Biochemist: The target is ADP-ribosylation/crystallin J1 from Hymenobacter: MRHEPSALLLYWPVDQQELDLIAASGWLEFPPRLPEQPSFCPMLQEAYAAQLARSWDNAGAGVAYVLRFAVDAEYAACFPVRSSIGGLEQQSFCVPAEELPDFNQQLLGQIEIVAMVEVA

The starting design is a 90-residue minibinder: SERERAARRRLIMLVRRIVRRLYRRGLQEEIERIRRLRRRRYPRDPEELKEFIRAVIEAAEPEEAPELLEIFRELYGDDEEVEEVLRELQ

This is the structural model for those sequences.
């Protein structure tokens, strides 16, 4: 019997369309990336995800959501962390798109909505 | 333990290398075999664990197999049925 794995909390901003796909999965999976999207890069900070969601150019008023989810920490340690200009407060974790199905298998529990953000 | 955590991280990296290589070669059926047998948390079924070990070793390059066998033995070698599979694959 193995011990429960350690968890890393991550955050991902979504529009309504992606939220609906996640909801359709039972809040268990992120959908595949589009062909032009080489990676899936969730953020380590909720505020960073919210900031990115506010900056979206949606061609009008809209609503974005910040999701929170947990992933197995040992698995997550195998991927690079990148920092934006904000340094340790603006970090993302990057998974190659072809590995997202494997990443989804490492999610711990359900993906949760933790914020709703009005897009300018 | 720290030794067990390090072995698990190394296993994850080697399996990722294998899957990336299979992806580049277009070997989707082999990728799906490994994915179906992988666990989100812990192995629940000894038979699925044994088949996962076989799938990984069969997909590995010859130079990768010795390290993978040692890692699998480190993580799961106290199970006699797993050890039997590891001996068969050497």
């Amino acid at each position: 019997m193995r011990h429960e794995p350690s968890a890393l909390l991550l955050y991902w901003p979504v529009d309504q369309q992606e939220l609906d796909l996640i909801a359709a999965s039972g809040w268990l999976e992120f959908p595949p990336r589009l062909p032009e999207q080489p990676s899936f890069c969730p953020m380590l900070q909720e505020a960073y995800a919210a900031q990115l969601a506010r900056s979206w150019d949606n061609a009008g008023a809209g609503v974005a959501y910040v999701l929170r989810f947990a992933v197995d920490a040992e698995y997550a340690a195998c991927f690079p962390v990148r920092s934006s200009i904000g340094g340790l407060e603006q970090q993302s974790f990057c998974v190659p798109a072809e590995e997202l199905p494997d990443f989804n298998q490492q999610l711990l529990g359900q993906i949760e909505i933790v914020a709703m953000v009005e897009v300018a | 333990s720290e030794r067990e955590r390090a072995a698990r991280r190394r296993l994850i990296m080697l399996v990722r290398r294998i899957v990336r290589r299979l992806y580049r070669r277009g070997l989707q059926e082999e990728i799906e075999r490994i994915r179906r047998l992988r666990r989100r948390r812990y192995p629940r079924d000894p038979e699925e664990l044994k088949e996962f070990i076989r799938a990984v070793i069969e997909a590995a390059e010859p130079e990768e197999a010795p390290e993978l066998l040692e890692i699998f033995r480190e993580l799961y070698g106290d199970d006699e049925e797993v050890e039997e599979v590891l001996r068969e694959l050497q």

Where is the site?

Structural biologist: It includes the target's helical residues Glu74, Tyr75 and Cys78, neighboring Phe79, much of the stretch from Glu98 to Leu107, and Arg2 and His3 in a loop. Every structure and binding outcome here comes from prediction, with no measurement behind it. Each variant is built on and compared with the template, the best design so far.

Biochemist: What does p.Val19Lys do in the binder's helix 1?

Structural biologist: It is predicted to destabilize the complex. Neither the starting design nor this variant docks reliably, so contacts cannot explain why.

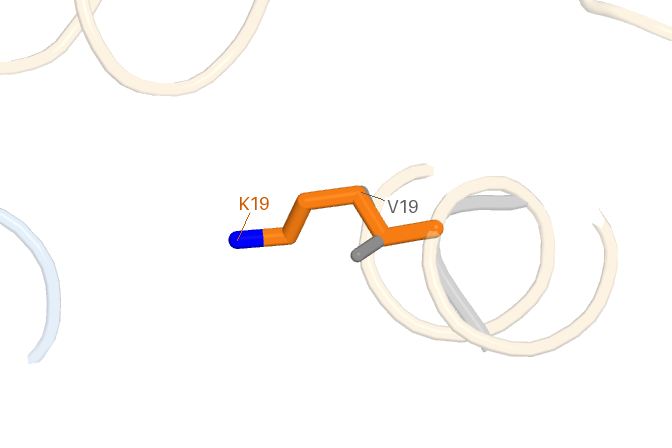
The p.Val19Lys site, old binder superposed on the new pose, with the old side chain gray, the new orange, and no target residue (blue in close-ups) near enough to draw. These views use one predicted model apiece and draw its polar contacts as dashes; the text goes by what most predictions agree on, which may be fewer bonds.

Biochemist: And p.Arg40Phe, in a binder loop?

Structural biologist: That is also predicted to destabilize the complex. An aromatic ring replaces a positive charge, but the binder's placement remains uncertain. The starting design stays the template.

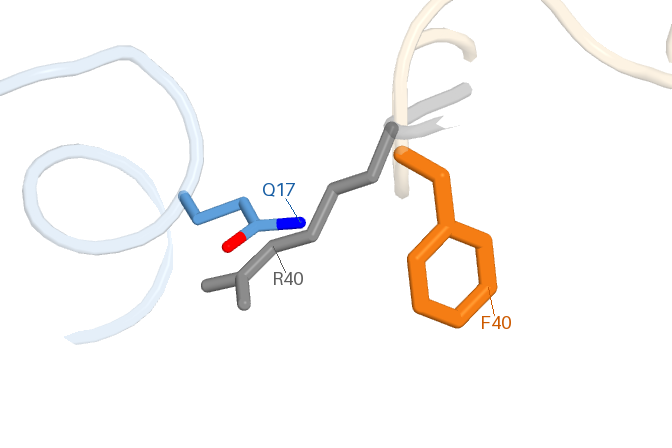
Substitution p.Arg40Phe with target Gln17, the old binder superposed on the new pose.

Biochemist: What about p.Tyr23Arg in helix 1?

Structural biologist: It is predicted to stabilize the complex greatly, and becomes the template. A well-defined pose appears, with binder Arg23 against target Glu98. A long, positive side chain plausibly suits this acidic patch better than tyrosine.

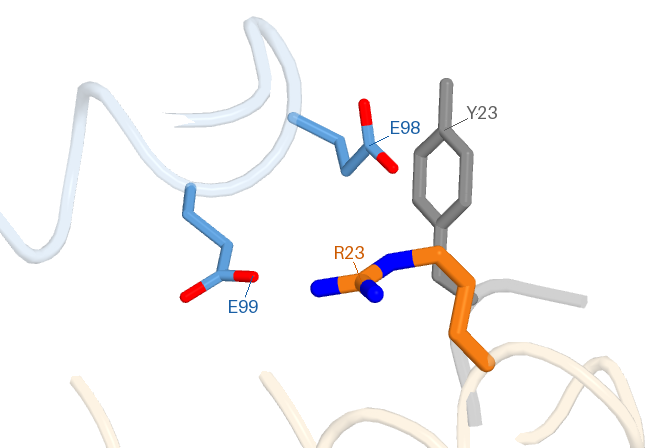
Substitution p.Tyr23Arg with target Glu98 and Glu99.

Biochemist: How does p.Arg9Asn fare, earlier in that helix?

Structural biologist: Strong destabilization is predicted. Binder Arg9 lies against target Glu74 and forms a salt bridge with it, whereas the variant has no dependable pose. Asparagine may be too short and polar to preserve the packing.

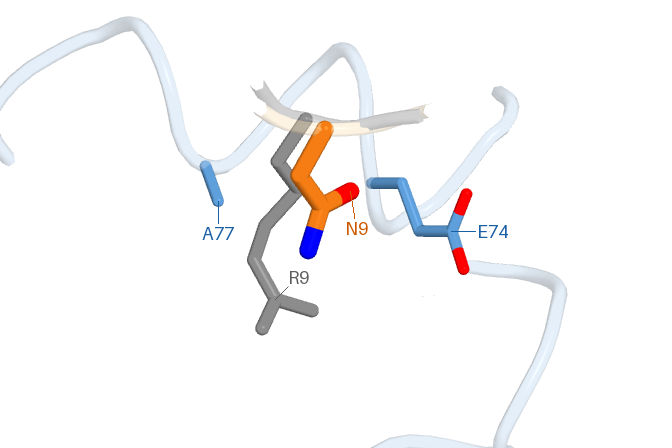
Substitution p.Arg9Asn with target Glu74 and Ala77.

Biochemist: And the same exchange two turns along, p.Arg16Asn?

Structural biologist: It is predicted to destabilize the complex severely. Binder Arg16 rests on target Phe79 and pairs with target Glu99. Asparagine probably lacks the reach and charge for those two jobs, and docking becomes uncertain.

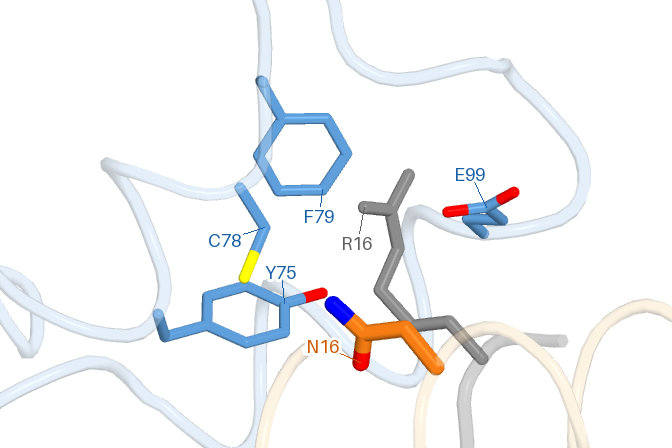
Substitution p.Arg16Asn with target Tyr75, Cys78, Phe79 and Glu99.

Biochemist: What happens with p.Arg5Met, near the start of helix 1?

Structural biologist: The prediction is a less stable complex. Binder Arg5 packs against target Glu74, which methionine only grazes, and binder Arg8 loses its salt bridge to target Asp72. A positive charge seems preferable beside these carboxylates.

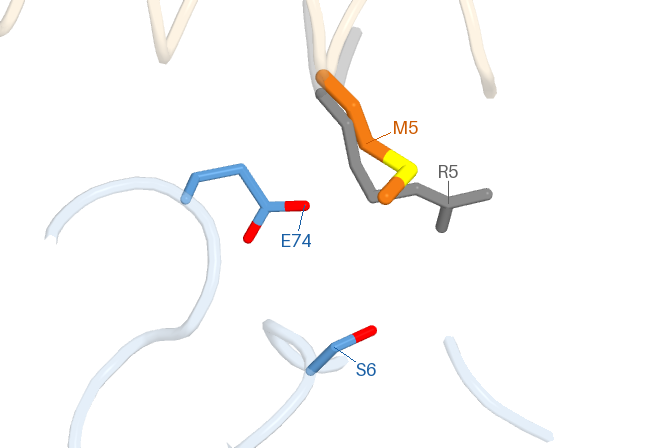
Substitution p.Arg5Met with target Ser6 and Glu74.

Biochemist: What about p.Arg8Gly together with p.Met13Gln?

Structural biologist: This helix 1 pair is predicted to destabilize the complex greatly, leaving no reliable pose. In the template, Arg8 bridges to target Asp72 and Glu74, and binder Met13 lies on target Cys78. Glycine removes a charge and may loosen the helix, while glutamine makes a nonpolar contact polar, but their effects cannot be separated.

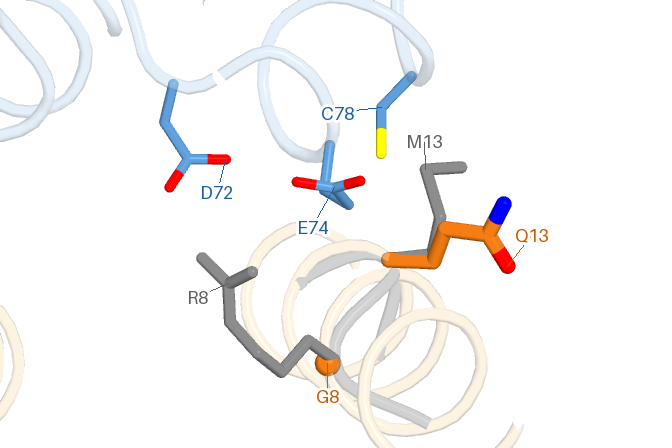
Substitutions p.Arg8Gly and p.Met13Gln, superposed on the earlier pose, with target Asp72, Glu74 and Cys78.

Biochemist: In helix 2, what does p.Arg35Ala do?

Structural biologist: A large destabilization is predicted. Binder Arg35 ties together several target residues, hydrogen-bonding to the Glu98 backbone, packing against Pro101 and Asp102, and forming a salt bridge with Asp102, while its own backbone bonds to Gln105. Alanine merely brushes Asp102 and Gln105. Binder Arg23 gains a salt bridge to target Asp102, apparently too little to compensate.

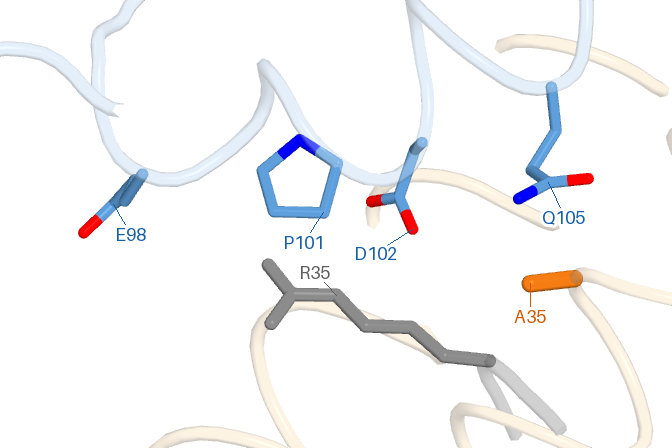
Substitution p.Arg35Ala with target Glu98, Pro101, Asp102 and Gln105.

Biochemist: And p.Arg9Ile with p.Arg17Glu, both in helix 1?

Structural biologist: Together they are predicted to stabilize the complex, and both enter the template. Binder Ile9 keeps the packing against target Glu74 without the salt bridge, while position 17 has no lasting contact either way. Binder Arg8 trades its bridge to target Asp72 for packing and a hydrogen bond with target His3, and binder Asp78 pairs with target Arg2. Neither substitution can take sole credit, but charge at position 9 looks dispensable.

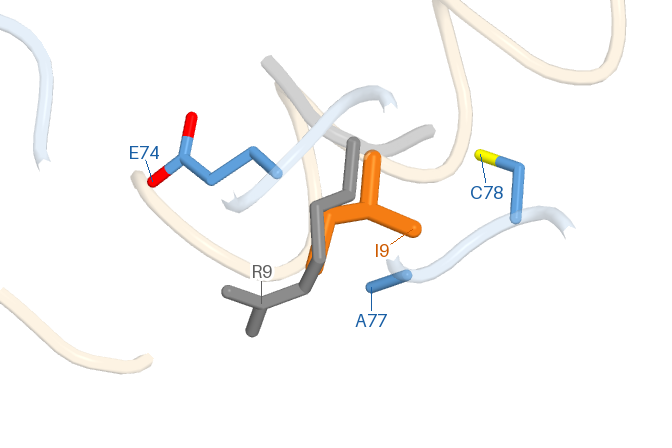
Substitution p.Arg9Ile with target Glu74, Ala77 and Cys78.

Biochemist: What comes of p.Leu14Ala in the same helix?

Structural biologist: Predicted stability is about the same, so the template stands. Neither side chain steadily engages the target, although binder Asp78 loses its bridge to target Arg2.

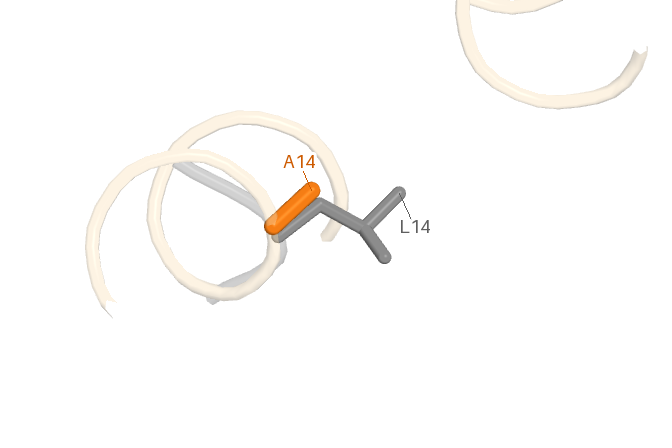
Substitution p.Leu14Ala, with no target residue close enough to draw.

Biochemist: And p.Gln28Leu in helix 2?

Structural biologist: It is predicted to be roughly neutral and is not kept. Polar or nonpolar, this position makes no persistent target contact.

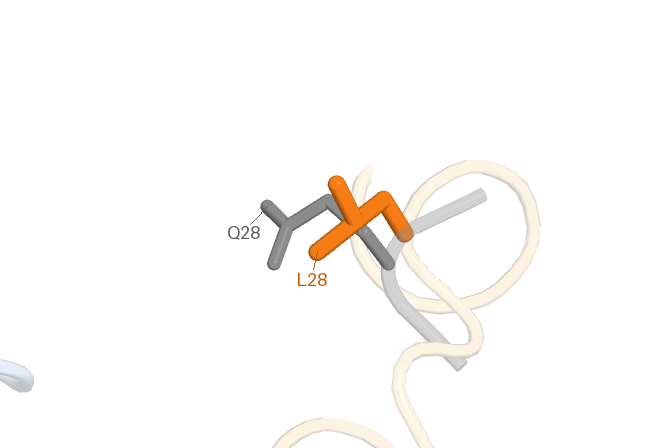
Substitution p.Gln28Leu, with no target residue in drawing range.

Biochemist: How about p.Asp78Glu, in a binder loop?

Structural biologist: The modelled complex is about as stable as before, and aspartate stays. The longer glutamate loses the salt bridge to target Arg2, which suggests that this pairing contributes little.

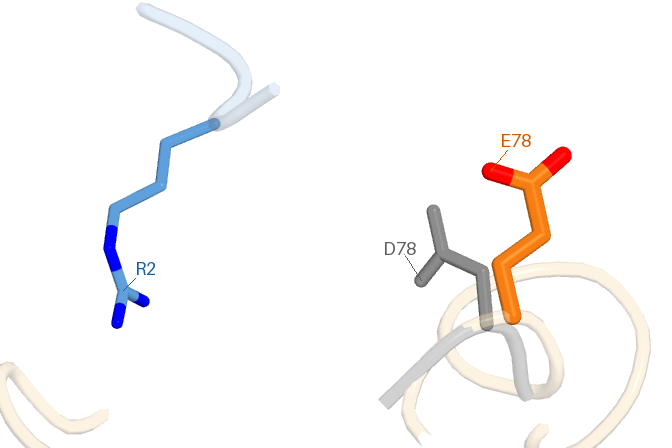
Substitution p.Asp78Glu with target Arg2.

Biochemist: Back in helix 1, what does p.Ile9Trp do?

Structural biologist: It is predicted to destabilize the complex sharply. Isoleucine fits against target Glu74, but tryptophan leaves the docking unresolved. This spot may need aliphatic packing, which isoleucine and arginine's stem supply, with asparagine too polar and tryptophan too bulky.

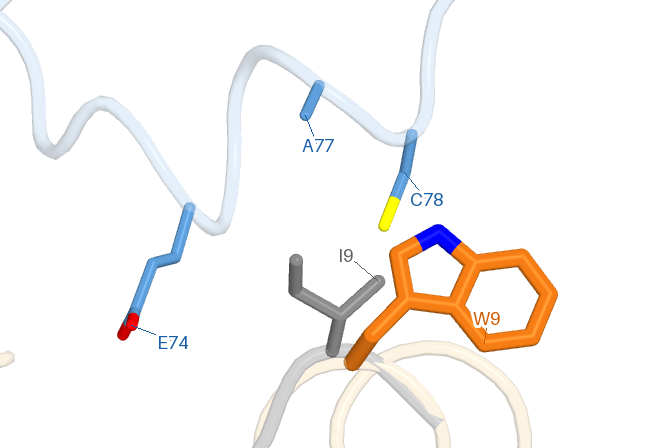
Substitution p.Ile9Trp with target Glu74, Ala77 and Cys78.

Biochemist: What about p.Val19Lys on the current template?

Structural biologist: Here it is predicted to stabilize the complex, and it is carried forward. Valine hardly reaches target Asp102, whereas lysine packs against it and forms a salt bridge. Binder Arg40 gains a bridge to target Asp72, while binder Arg38 and Asp78 lose theirs to target Asp102 and Arg2, respectively. Given its opposite effect in the starting design, lysine probably helps only once the pose holds it near a carboxylate.

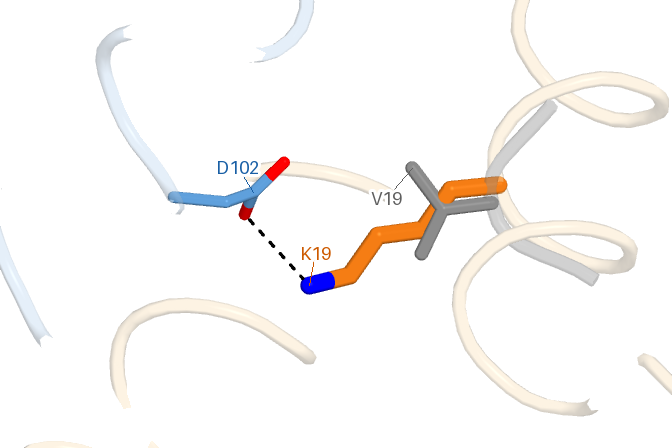
Substitution p.Val19Lys with target Asp102.

Biochemist: And p.Arg5Asn in helix 1 with p.Arg40Met in the loop?

Structural biologist: The pair is predicted to destabilize the complex heavily, and no trustworthy pose remains. In the template, Arg5 leans on target Glu74, while binder Arg40 bridges to target Asp72 and both packs and hydrogen-bonds with target Gln106. Removing two positive charges near acidic residues may be responsible, though either substitution could dominate.

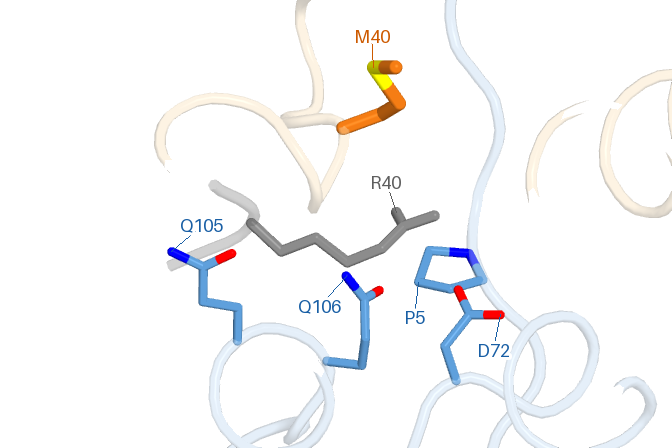
Substitution p.Arg40Met, superposed on the earlier pose, with target Pro5, Asp72, Gln105 and Gln106.

Biochemist: How does p.Arg8Tyr fare in helix 1?

Structural biologist: Destabilization is predicted. Tyrosine still touches target Glu74 but loses arginine's salt bridge there, along with the packing and hydrogen bond to target His3. The binder shifts, and its Arg5 gains a bridge to Glu74. However, binder Ile12 and Lys19 stop packing against target Glu74 and Asp102, respectively, and binder Arg23 loses a hydrogen bond to the target's Glu98 backbone. Arg8 seems to help align the whole helix.

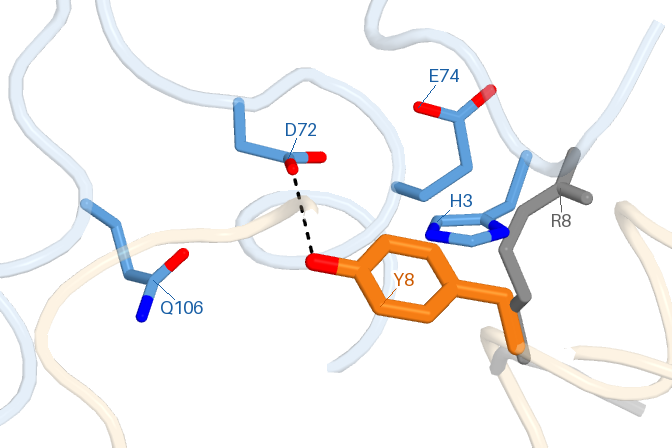
Substitution p.Arg8Tyr with target His3, Asp72, Glu74 and Gln106.

Biochemist: What about p.Leu69Ile in helix 4?

Structural biologist: Predicted stability is essentially unchanged, so leucine remains. Neither isomer has a steady contact with the target.

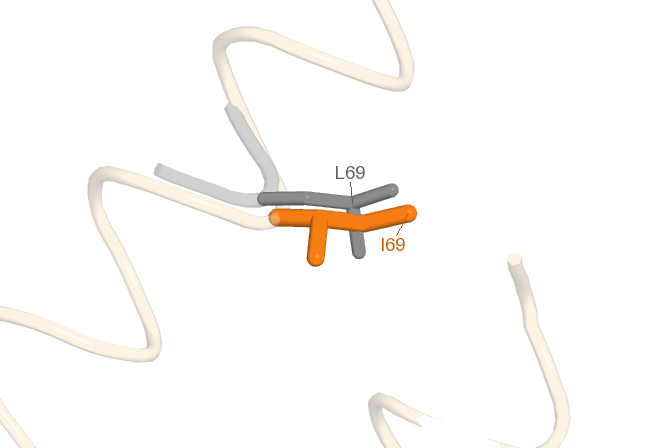
Substitution p.Leu69Ile, with no target residue near enough to show.

Biochemist: And p.Arg38Gln in helix 2?

Structural biologist: No appreciable change in stability is predicted, and the template keeps arginine. Binder Arg38 only skims target Gln105 and Gln106, so there is probably little to lose when glutamine makes no lasting contact. Binder Arg35 also stops packing against target Asp102, at no evident cost.

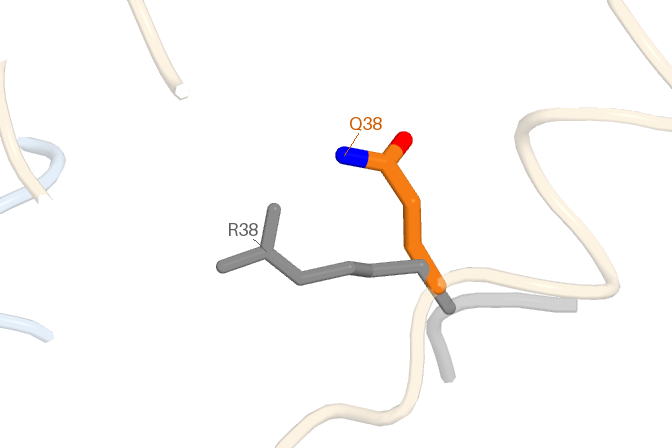
Substitution p.Arg38Gln, with no target residue within drawing distance.

Biochemist: What does p.Arg39Gly do in the adjoining loop?

Structural biologist: It is predicted to stabilize the complex and joins the template. Binder Arg39 has no steady partner, but glycine's backbone hydrogen-bonds to target Gln105. Binder Arg38 gains a hydrogen bond to target Gln106, and binder Arg40 one to the target's Asn104 backbone. Glycine's flexibility may let the loop settle closer. Elsewhere, binder Arg5 exchanges packing for a salt bridge with target Glu74, while binder Ile12 and Arg35 lose packing against target Glu74 and Asp102, respectively.

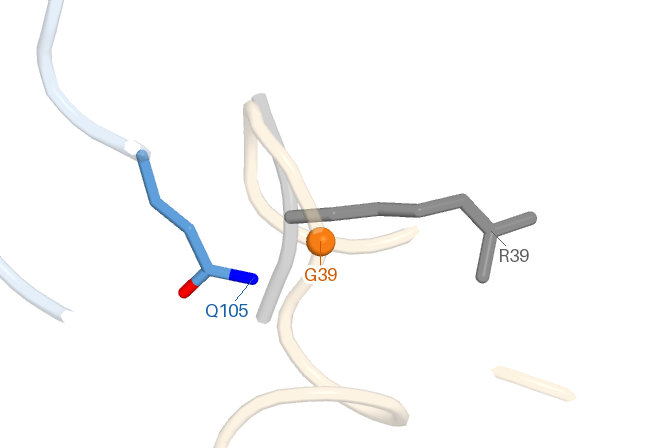
Substitution p.Arg39Gly with target Gln105.

Biochemist: Which design is best overall?

Structural biologist: The one carrying p.Arg9Ile, p.Arg17Glu, p.Val19Lys, p.Tyr23Arg and p.Arg39Gly, with a confidently modelled interface and a complex predicted to be far more stable than at the start. Its sequence is: SERERAARIRLIMLVREIKRRLRRRGLQEEIERIRRLRGRRYPRDPEELKEFIRAVIEAAEPEEAPELLEIFRELYGDDEEVEEVLRELQ

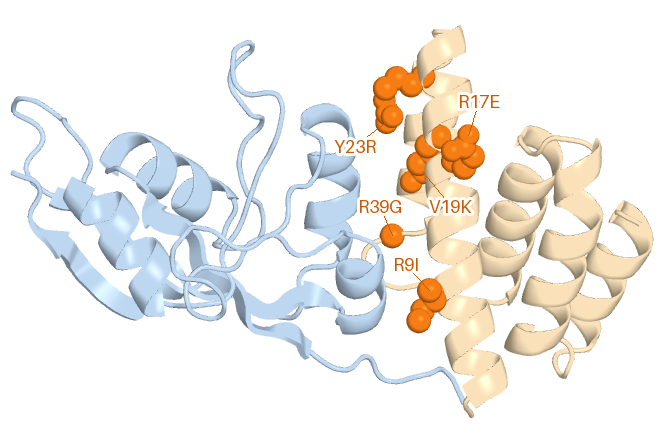
The whole final complex, target pale blue and binder pale orange, with side chains that differ from the start as orange spheres.

Biochemist: So what does this target want from a binder?

Structural biologist: The predictions favor long, positive side chains facing its carboxylates: binder Arg5 and Arg8 at target Glu74, Arg16 and Arg20 at target Glu99, Arg23 at target Glu98, and Lys19 and Arg35 at target Asp102. Among these, they favor moderately sized nonpolar residues, with binder Ile9 against target Glu74, Ile12 against target Tyr75 and Cys78, and Met13 against that same cysteine. Glycine at binder position 39 appears to help residues 38 to 40 hydrogen-bond along target Asn104 to Leu107.

They disfavor shortening binder Arg16 or Arg35, methionine at position 5, tyrosine at 8, and asparagine or tryptophan at 9. The substitutions away from the interface, at binder positions 14, 28 and 69, offer no predicted gain.